A nanobody against an HTH hxlR-type domain

The site on this target, an HTH hxlR-type domain-containing protein from Actinomycetes, presents two kinds of chemistry at once. A proline-rich loop and its flanking strands expose nonpolar side chains and backbone groups, while the neighbouring helices bring polar and charged residues. A binder has to fit the contours of both and make up for the water it strips from any polar group.

Target sequence: MKDCPSRTVLDVLANKWSLYVLGLLRRHERPLRFTELRRRIEGVTQKSLTQALRNLERDGLISRTVYPTIPPRVEYALTDLGVEAGTLTTAIADWSLTNAARVHAARAAYDDRPADQP

Starting nanobody, numbered sequentially along the chain: DVQLVESGGGLVQAGGSLRLSCAASGFTFSDEVMYWGRQAPGKGREWVSGISPKGKETAYASSVKGRFTISRDNAKNTLYLQMNNLKPEDTALYYCAKIKEDNPDLLYWGQGTQVTVSS

A model of the two together, with the target as the first chain:
């Protein structure tokens, strides 16, 4: 249904940068700095990473800690809710890696199909 | 809507003291780590000090440690920098800052207050 109350949360989790952030935080099992996340997520822009982190924090999936060190240090960690979501995103990633060849084969078969044939 | 307004700068003789203030608005001041930075003419920005939201943790650049003291009054939404035993190399535009969007390279800055230390 298009009016599902959970649709907005699904939109956040469907964002690939959000998935990569949750996966990295779960895999490393420690807080990560912004620069660590940016370095480890190939292809992410600062704008896209910033927006993903903001959305995840707004949804309570990660926490942000700013330290009074100089230079300033900002770290991100999974909340308890974020650990739950990270378990799900890890399962999606594992399925995708395991089944990539099967998906590509199906895609190739579909694309080689005669279009609109009687 | 974030505003940071510094004051208390001026001209002072070497060995003297100044107290800088930063009036904050547009955010929940008591939830934020706050910083002082400075920029001498023709030089890059330099971090000076930082303070935790409750004021229990502080940090200082080695060049100012023991001479400068950062503090905050959360009831007044005001950040302070007490600067003692000032040296000519402390001459700079001093500004307060907070992190913007979770990246140390993205900050809200005040306009700054000039501190000039004469020999």

All structures and binding outcomes described here are computational estimates, and none has been measured.

In the starting model, the binder's Val33 and Tyr35 (CDR1), Trp47 (framework) and Ala59 (CDR2) cover the target's Val66 to Pro72, with Tyr35 hydrogen-bonded to the backbone of target Tyr67. In CDR3, Ile99 rests on target Pro72 and Val74, and Asn103 hydrogen-bonds to target Gln46. This nanobody is the first working design. Every substitution is made in the binder and is carried forward only if its design is predicted to improve on the working design.

With glutamine in place of Val33, threonine in place of Tyr35, leucine in place of Gly50 and glutamine in place of Glu101, predicted binding is far weaker than for the working design. No reliable complex emerges. Losing two side chains that fit around target Pro68 is a plausible cause, though the four substitutions cannot be separated.

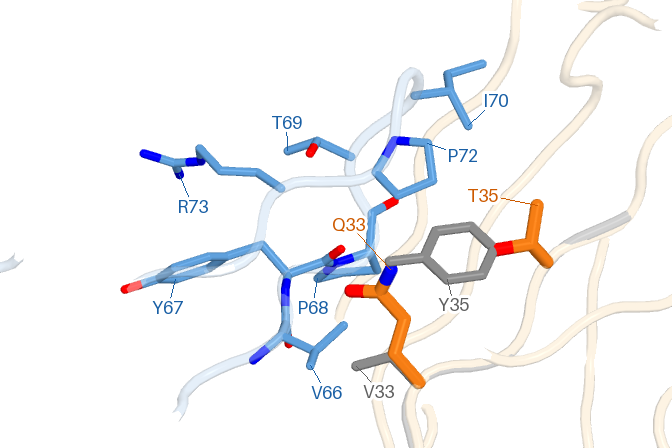
Threonine in place of Tyr35 and glutamine in place of Val33, overlaid on the earlier pose near target Val66 to Ile70, with old side chains gray, new ones orange and target residues blue. These views use one predicted model apiece and draw its polar contacts as dashes; some don't hold up in repeat predictions, and the text doesn't count them.

The predicted effect of lysine in place of Glu57 and glutamate in place of Asp102 is neutral. In CDR3, Glu102 gains a backbone hydrogen bond to target Thr50, while the binder's Tyr35 loses its packing against target Pro68. Position 57 in CDR2 only grazes that proline with either charge, which may explain why the reversal is tolerated.

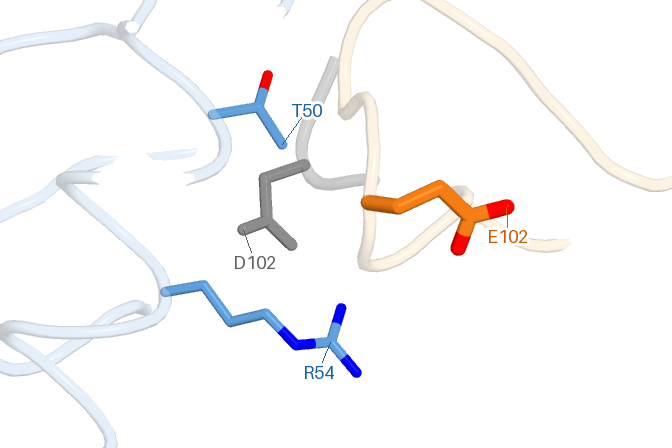
Glutamate in place of Asp102 near target Thr50 and Arg54, with the old binder overlaid on the new pose.

The design with glutamate in place of Tyr35, aspartate in place of both Ile51 and Glu101, and phenylalanine in place of Asp102 is modelled as a severely compromised binder. Its placement on the target is uncertain. A carboxylate is probably a poor replacement for the aromatic ring that lies against target Pro68 and Pro72.

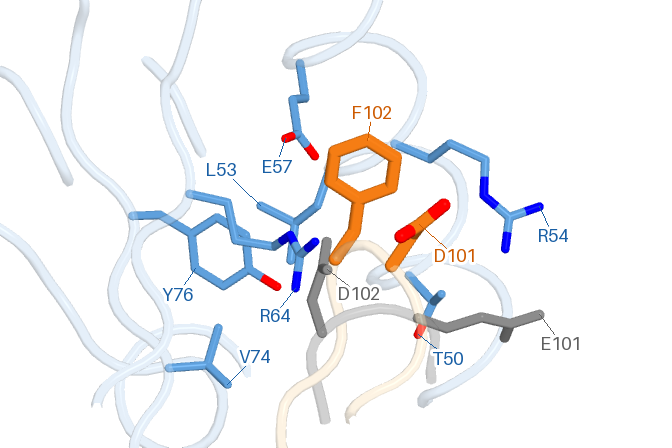
Phenylalanine in place of Asp102 and aspartate in place of Glu101, overlaid on the earlier pose near target Thr50, Arg54 and Arg64.

Relative to the working design, one with alanine in place of Gly50, glutamate in place of Asp102, aspartate in place of Asn103 and tyrosine in place of Leu106 is expected to bind better. Ala50 in CDR2 packs against target Pro68 and Thr69, where glycine made little contact, and the binder's Ser52 and Glu57 also settle onto Pro68 as Tyr35 leaves it. Glu102 again makes a backbone hydrogen bond to target Thr50, Asp103 trades the hydrogen bond to target Gln46 for packing, and Tyr106 has no consistent contact. The added methyl may fill a small gap, although it is not tested alone. This becomes the working design.

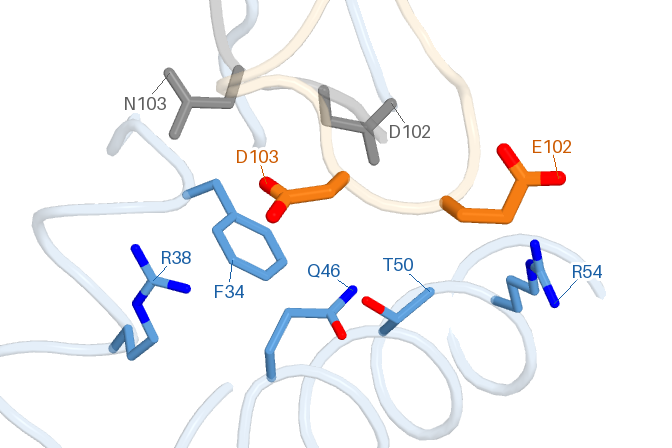
Glutamate in place of Asp102 and aspartate in place of Asn103 near target Gln46 and Thr50, with the old binder overlaid on the new pose.

For glycine in place of Ala50, lysine in place of Glu57 and aspartate in place of Pro104, the computed outcome is negative for binding. Two salt bridges appear, from Asp104 to target Arg33 and from Glu101 to target Arg54. However, positions 50 and 57 loosen their hold on target Pro68, and CDR3 loses contacts with target Thr50 and Gln46. The losses apparently outweigh the gains.

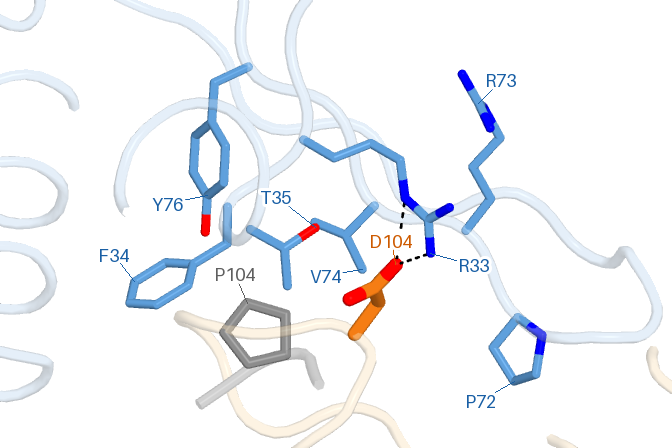
Aspartate in place of Pro104 near target Arg33, Phe34, Arg73 and Val74.

With glutamine in place of Ala50 and tyrosine in place of Ala59, predicted binding is greatly diminished. The model finds no dependable arrangement. Both alanines face the target's proline-rich loop, so larger side chains may crowd it.

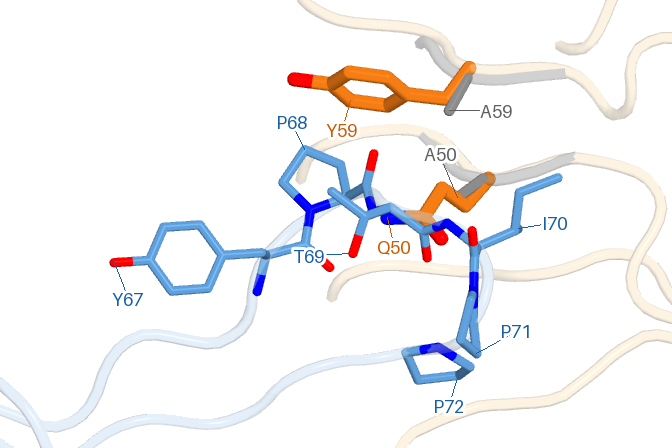
Glutamine in place of Ala50 and tyrosine in place of Ala59, overlaid on the earlier pose near target Tyr67 to Pro72.

With phenylalanine in place of Tyr35 and leucine in place of both Ile51 and Pro104, predicted binding is about the same as for the working design. Lacking the hydroxyl, Phe35 loses the hydrogen bond to target Tyr67, but it lies against target Val66 and Pro72. Leu104 keeps contact with target Val74 but not Phe34, and Leu51 stays peripheral. The ring at position 35 may matter more than its hydroxyl, though a new backbone hydrogen bond from the binder's Lys100 to target Arg64 could be compensating.

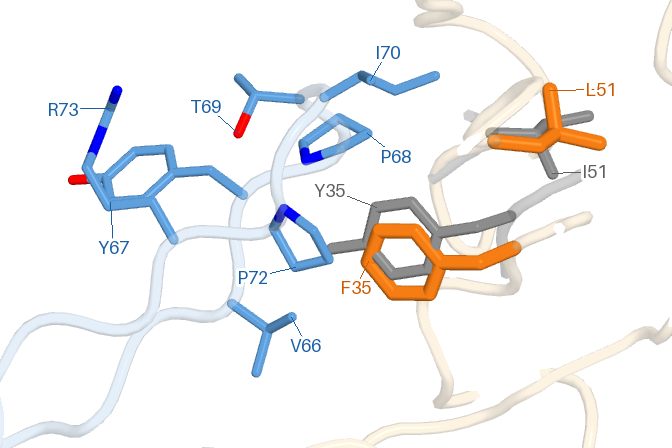
Phenylalanine in place of Tyr35 and leucine in place of Ile51 near target Val66, Tyr67, Pro68 and Pro72.

The predicted effect of arginine in place of Tyr35, aspartate in place of Ser52 and isoleucine in place of Glu101 is strongly detrimental. No trustworthy pose results. Positions 35 and 52 normally meet target Pro72 and Pro68, whose rings would offer a charge little in return for lost water.

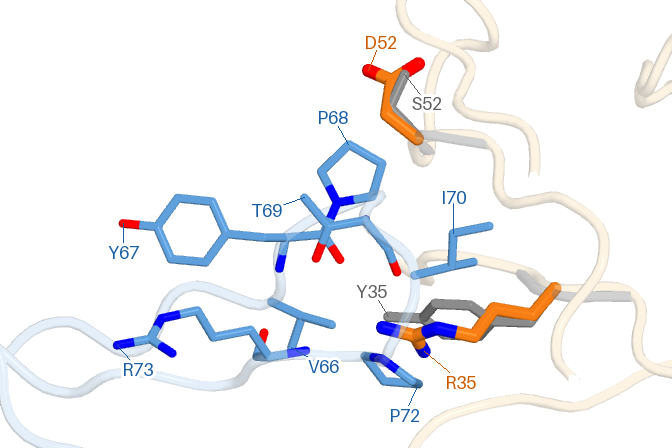
Arginine in place of Tyr35 and aspartate in place of Ser52, overlaid on the earlier pose near target Pro68 and Pro72.

The design with tryptophan in place of Tyr35, tyrosine in place of Glu57, lysine in place of Glu101 and alanine in place of Glu102 is modelled as a much poorer binder. Its contacts cannot be assigned. Tryptophan may be too bulky beside target Pro72, and Lys101 would bring positive charge near target Arg54 and Arg64.

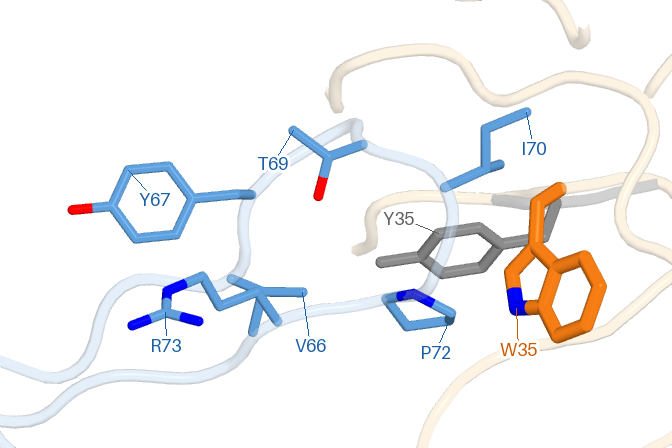
Tryptophan in place of Tyr35, overlaid on the earlier pose near target Tyr67 and Pro72.

Relative to the working design, one with valine in place of both Tyr35 and Ser52 is expected to bind far worse. The complex is poorly defined. A short, branched Val35 cannot make the side-chain hydrogen bond to target Tyr67 and probably covers less of target Pro72.

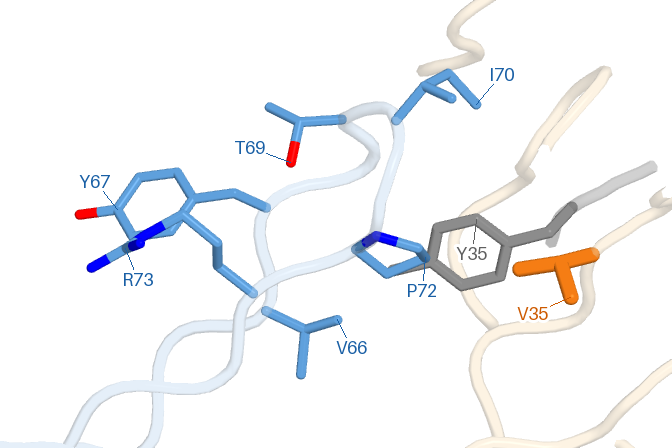
Valine in place of Tyr35 near target Val66, Tyr67 and Pro72.

For tyrosine in place of Ala59 and valine in place of both Glu101 and Pro104, the computed outcome is strongly negative. There is no convincing binding geometry. Tyr59 also appears in an earlier much weaker design, which hints at crowding near target Thr69, but losing the proline's fit against target Phe34 and Val74 could also contribute.

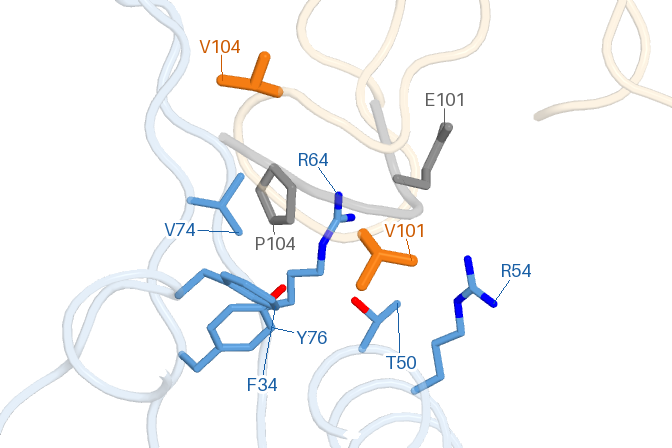
Valine in place of both Pro104 and Glu101 near target Phe34, Arg54 and Val74.

With methionine in place of Val33, Glu57 and Ile99, predicted binding is sharply diminished. The binder has no well-supported position. The branched side chains at 33 and 99 sit against target Val66 and Val74, respectively, and longer, flexible methionines may fit those spaces poorly despite being nonpolar.

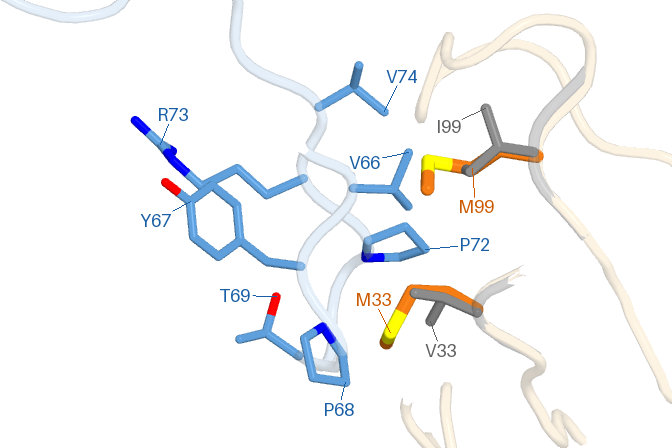
Methionine in place of Val33 and Ile99, overlaid on the earlier pose near target Val66, Pro68 and Val74.

With tyrosine in place of both Ser52 and Glu57, tryptophan in place of Glu101 and threonine in place of Asp105, predicted binding is far weaker than for the working design. The pose is too doubtful to show why, although two new rings beside target Pro68 may exceed the room available.

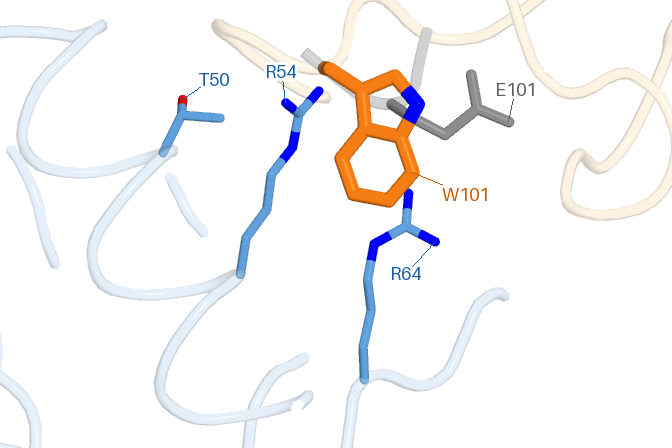
Tryptophan in place of Glu101 near target Thr50, Arg54 and Arg64.

The predicted effect of alanine in place of Val33, phenylalanine in place of Tyr35, arginine in place of Glu57 and tyrosine in place of Ile99 is highly detrimental. No credible interface forms. Because Phe35 is tolerated in an earlier design, suspicion falls on the other substitutions, which among other things shrink the side chain facing target Val66 and enlarge the one facing target Val74.

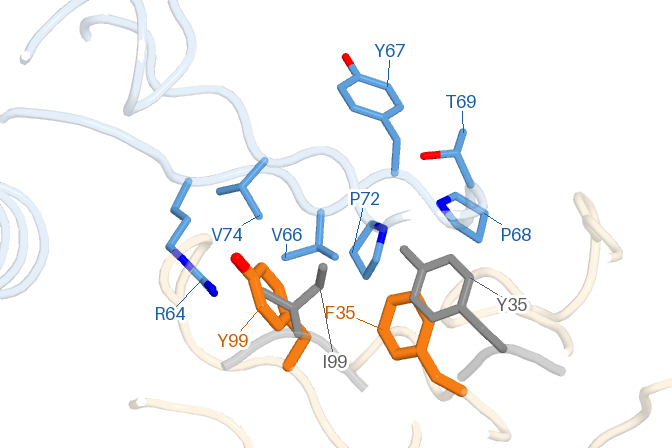
Phenylalanine in place of Tyr35 and tyrosine in place of Ile99 near target Val66, Pro72 and Val74.

The design with leucine in place of Val33, arginine in place of Tyr35, aspartate in place of Glu57 and phenylalanine in place of Pro104 is modelled as a badly compromised binder. Its orientation is unresolved. Arg35 would again put charge against target Pro72, and Phe104 may be too large beside target Phe34 and Val74.

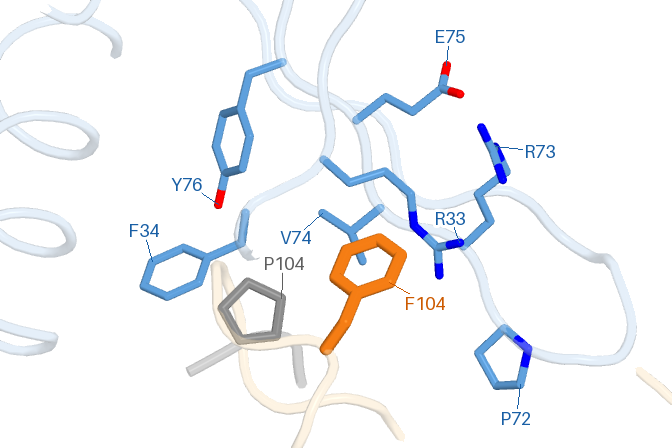
Phenylalanine in place of Pro104, overlaid on the earlier pose near target Arg33, Phe34 and Val74.

Relative to the working design, one with aspartate in place of Pro104 and asparagine in place of Asp105 is expected to bind better. Where proline offered only packing, Asp104 forms a salt bridge with target Arg33, lies against target Arg73 and Val74, and hydrogen-bonds to the Val74 backbone. Asn105 only brushes the target. The binder's Glu101 gains a salt bridge to target Arg54 and a backbone hydrogen bond to target Arg64, and Glu102 meets target Phe34, while contacts with target Thr50 and Gln46 are lost. Unlike the earlier Asp104 design, this one retains Ala50 and Glu57, suggesting that the charge pairing helps when the packing around target Pro68 is maintained. Both substitutions enter the working design.

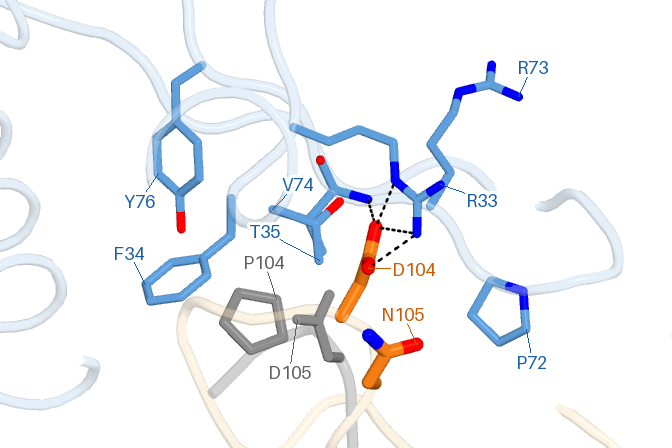
Aspartate in place of Pro104 and asparagine in place of Asp105 near target Arg33, Thr35, Arg73 and Val74.

With lysine in place of Glu57, threonine in place of Glu101 and phenylalanine in place of Leu107, predicted binding is enhanced. Phe107 in CDR3 rests on target Pro72, as leucine did, and the binder's Ala59 gains contact with target Thr69. Thr101 keeps the backbone hydrogen bond to target Arg64 but gives up the salt bridge, and Lys57 draws away from target Pro68. Aromatic rings often stack well on proline, but the contacts alone do not explain the gain. All three substitutions are kept.

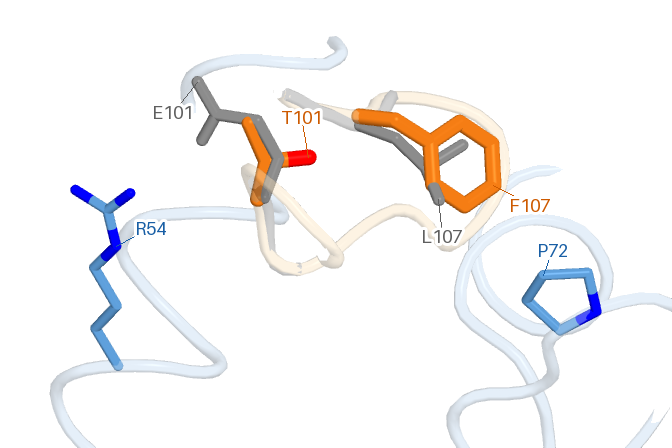
Threonine in place of Glu101 and phenylalanine in place of Leu107 near target Arg54 and Pro72.

This design is the best overall and is predicted to bind far better than the starting nanobody, with a confidently modelled interface. It differs from the start by Ala50, Lys57, Thr101, Glu102, Asp103, Asp104, Asn105, Tyr106 and Phe107.

Final sequence: DVQLVESGGGLVQAGGSLRLSCAASGFTFSDEVMYWGRQAPGKGREWVSAISPKGKKTAYASSVKGRFTISRDNAKNTLYLQMNNLKPEDTALYYCAKIKTEDDNYFYWGQGTQVTVSS

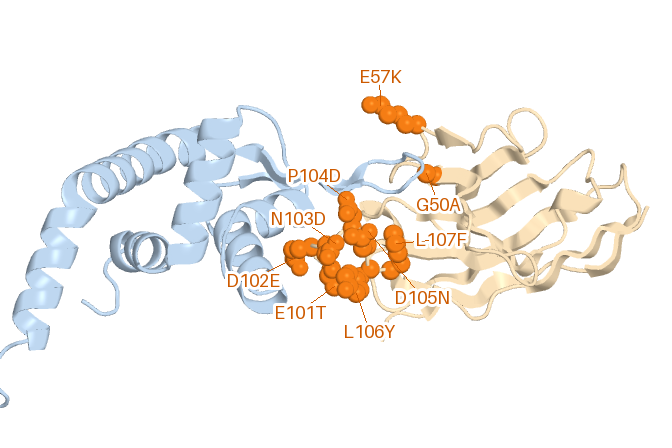
The final complex, with the target pale blue, the binder pale orange and the side chains that differ from the start as orange spheres.

The predictions favor a close, largely nonpolar fit around the target's Val66 to Val74. The binder supplies it with branched Val33 and Ile99, small Ala50, Ser52 and Ala59, and the aromatic rings of Tyr35, Trp47 and Phe107 around target Pro72. Beside this patch, they favor an acidic stretch of CDR3. In the final model, Glu102 pairs with target Arg54 while nestling among target Phe34, Thr50, Leu53 and Tyr76, Asp103 hydrogen-bonds to target Gln46, and Asp104 pairs with target Arg33. Binder positions 57 and 101 need not be acidic.

What to avoid is less certain, since every design combines substitutions. The predictions disfavor designs with bulky side chains at binder positions 50, 52 or 59, reshaped ones at 33 and 99, or any tested residue at 35 other than tyrosine or phenylalanine. They also suggest that new salt bridges should not come at the expense of packing against the target's proline-rich loop.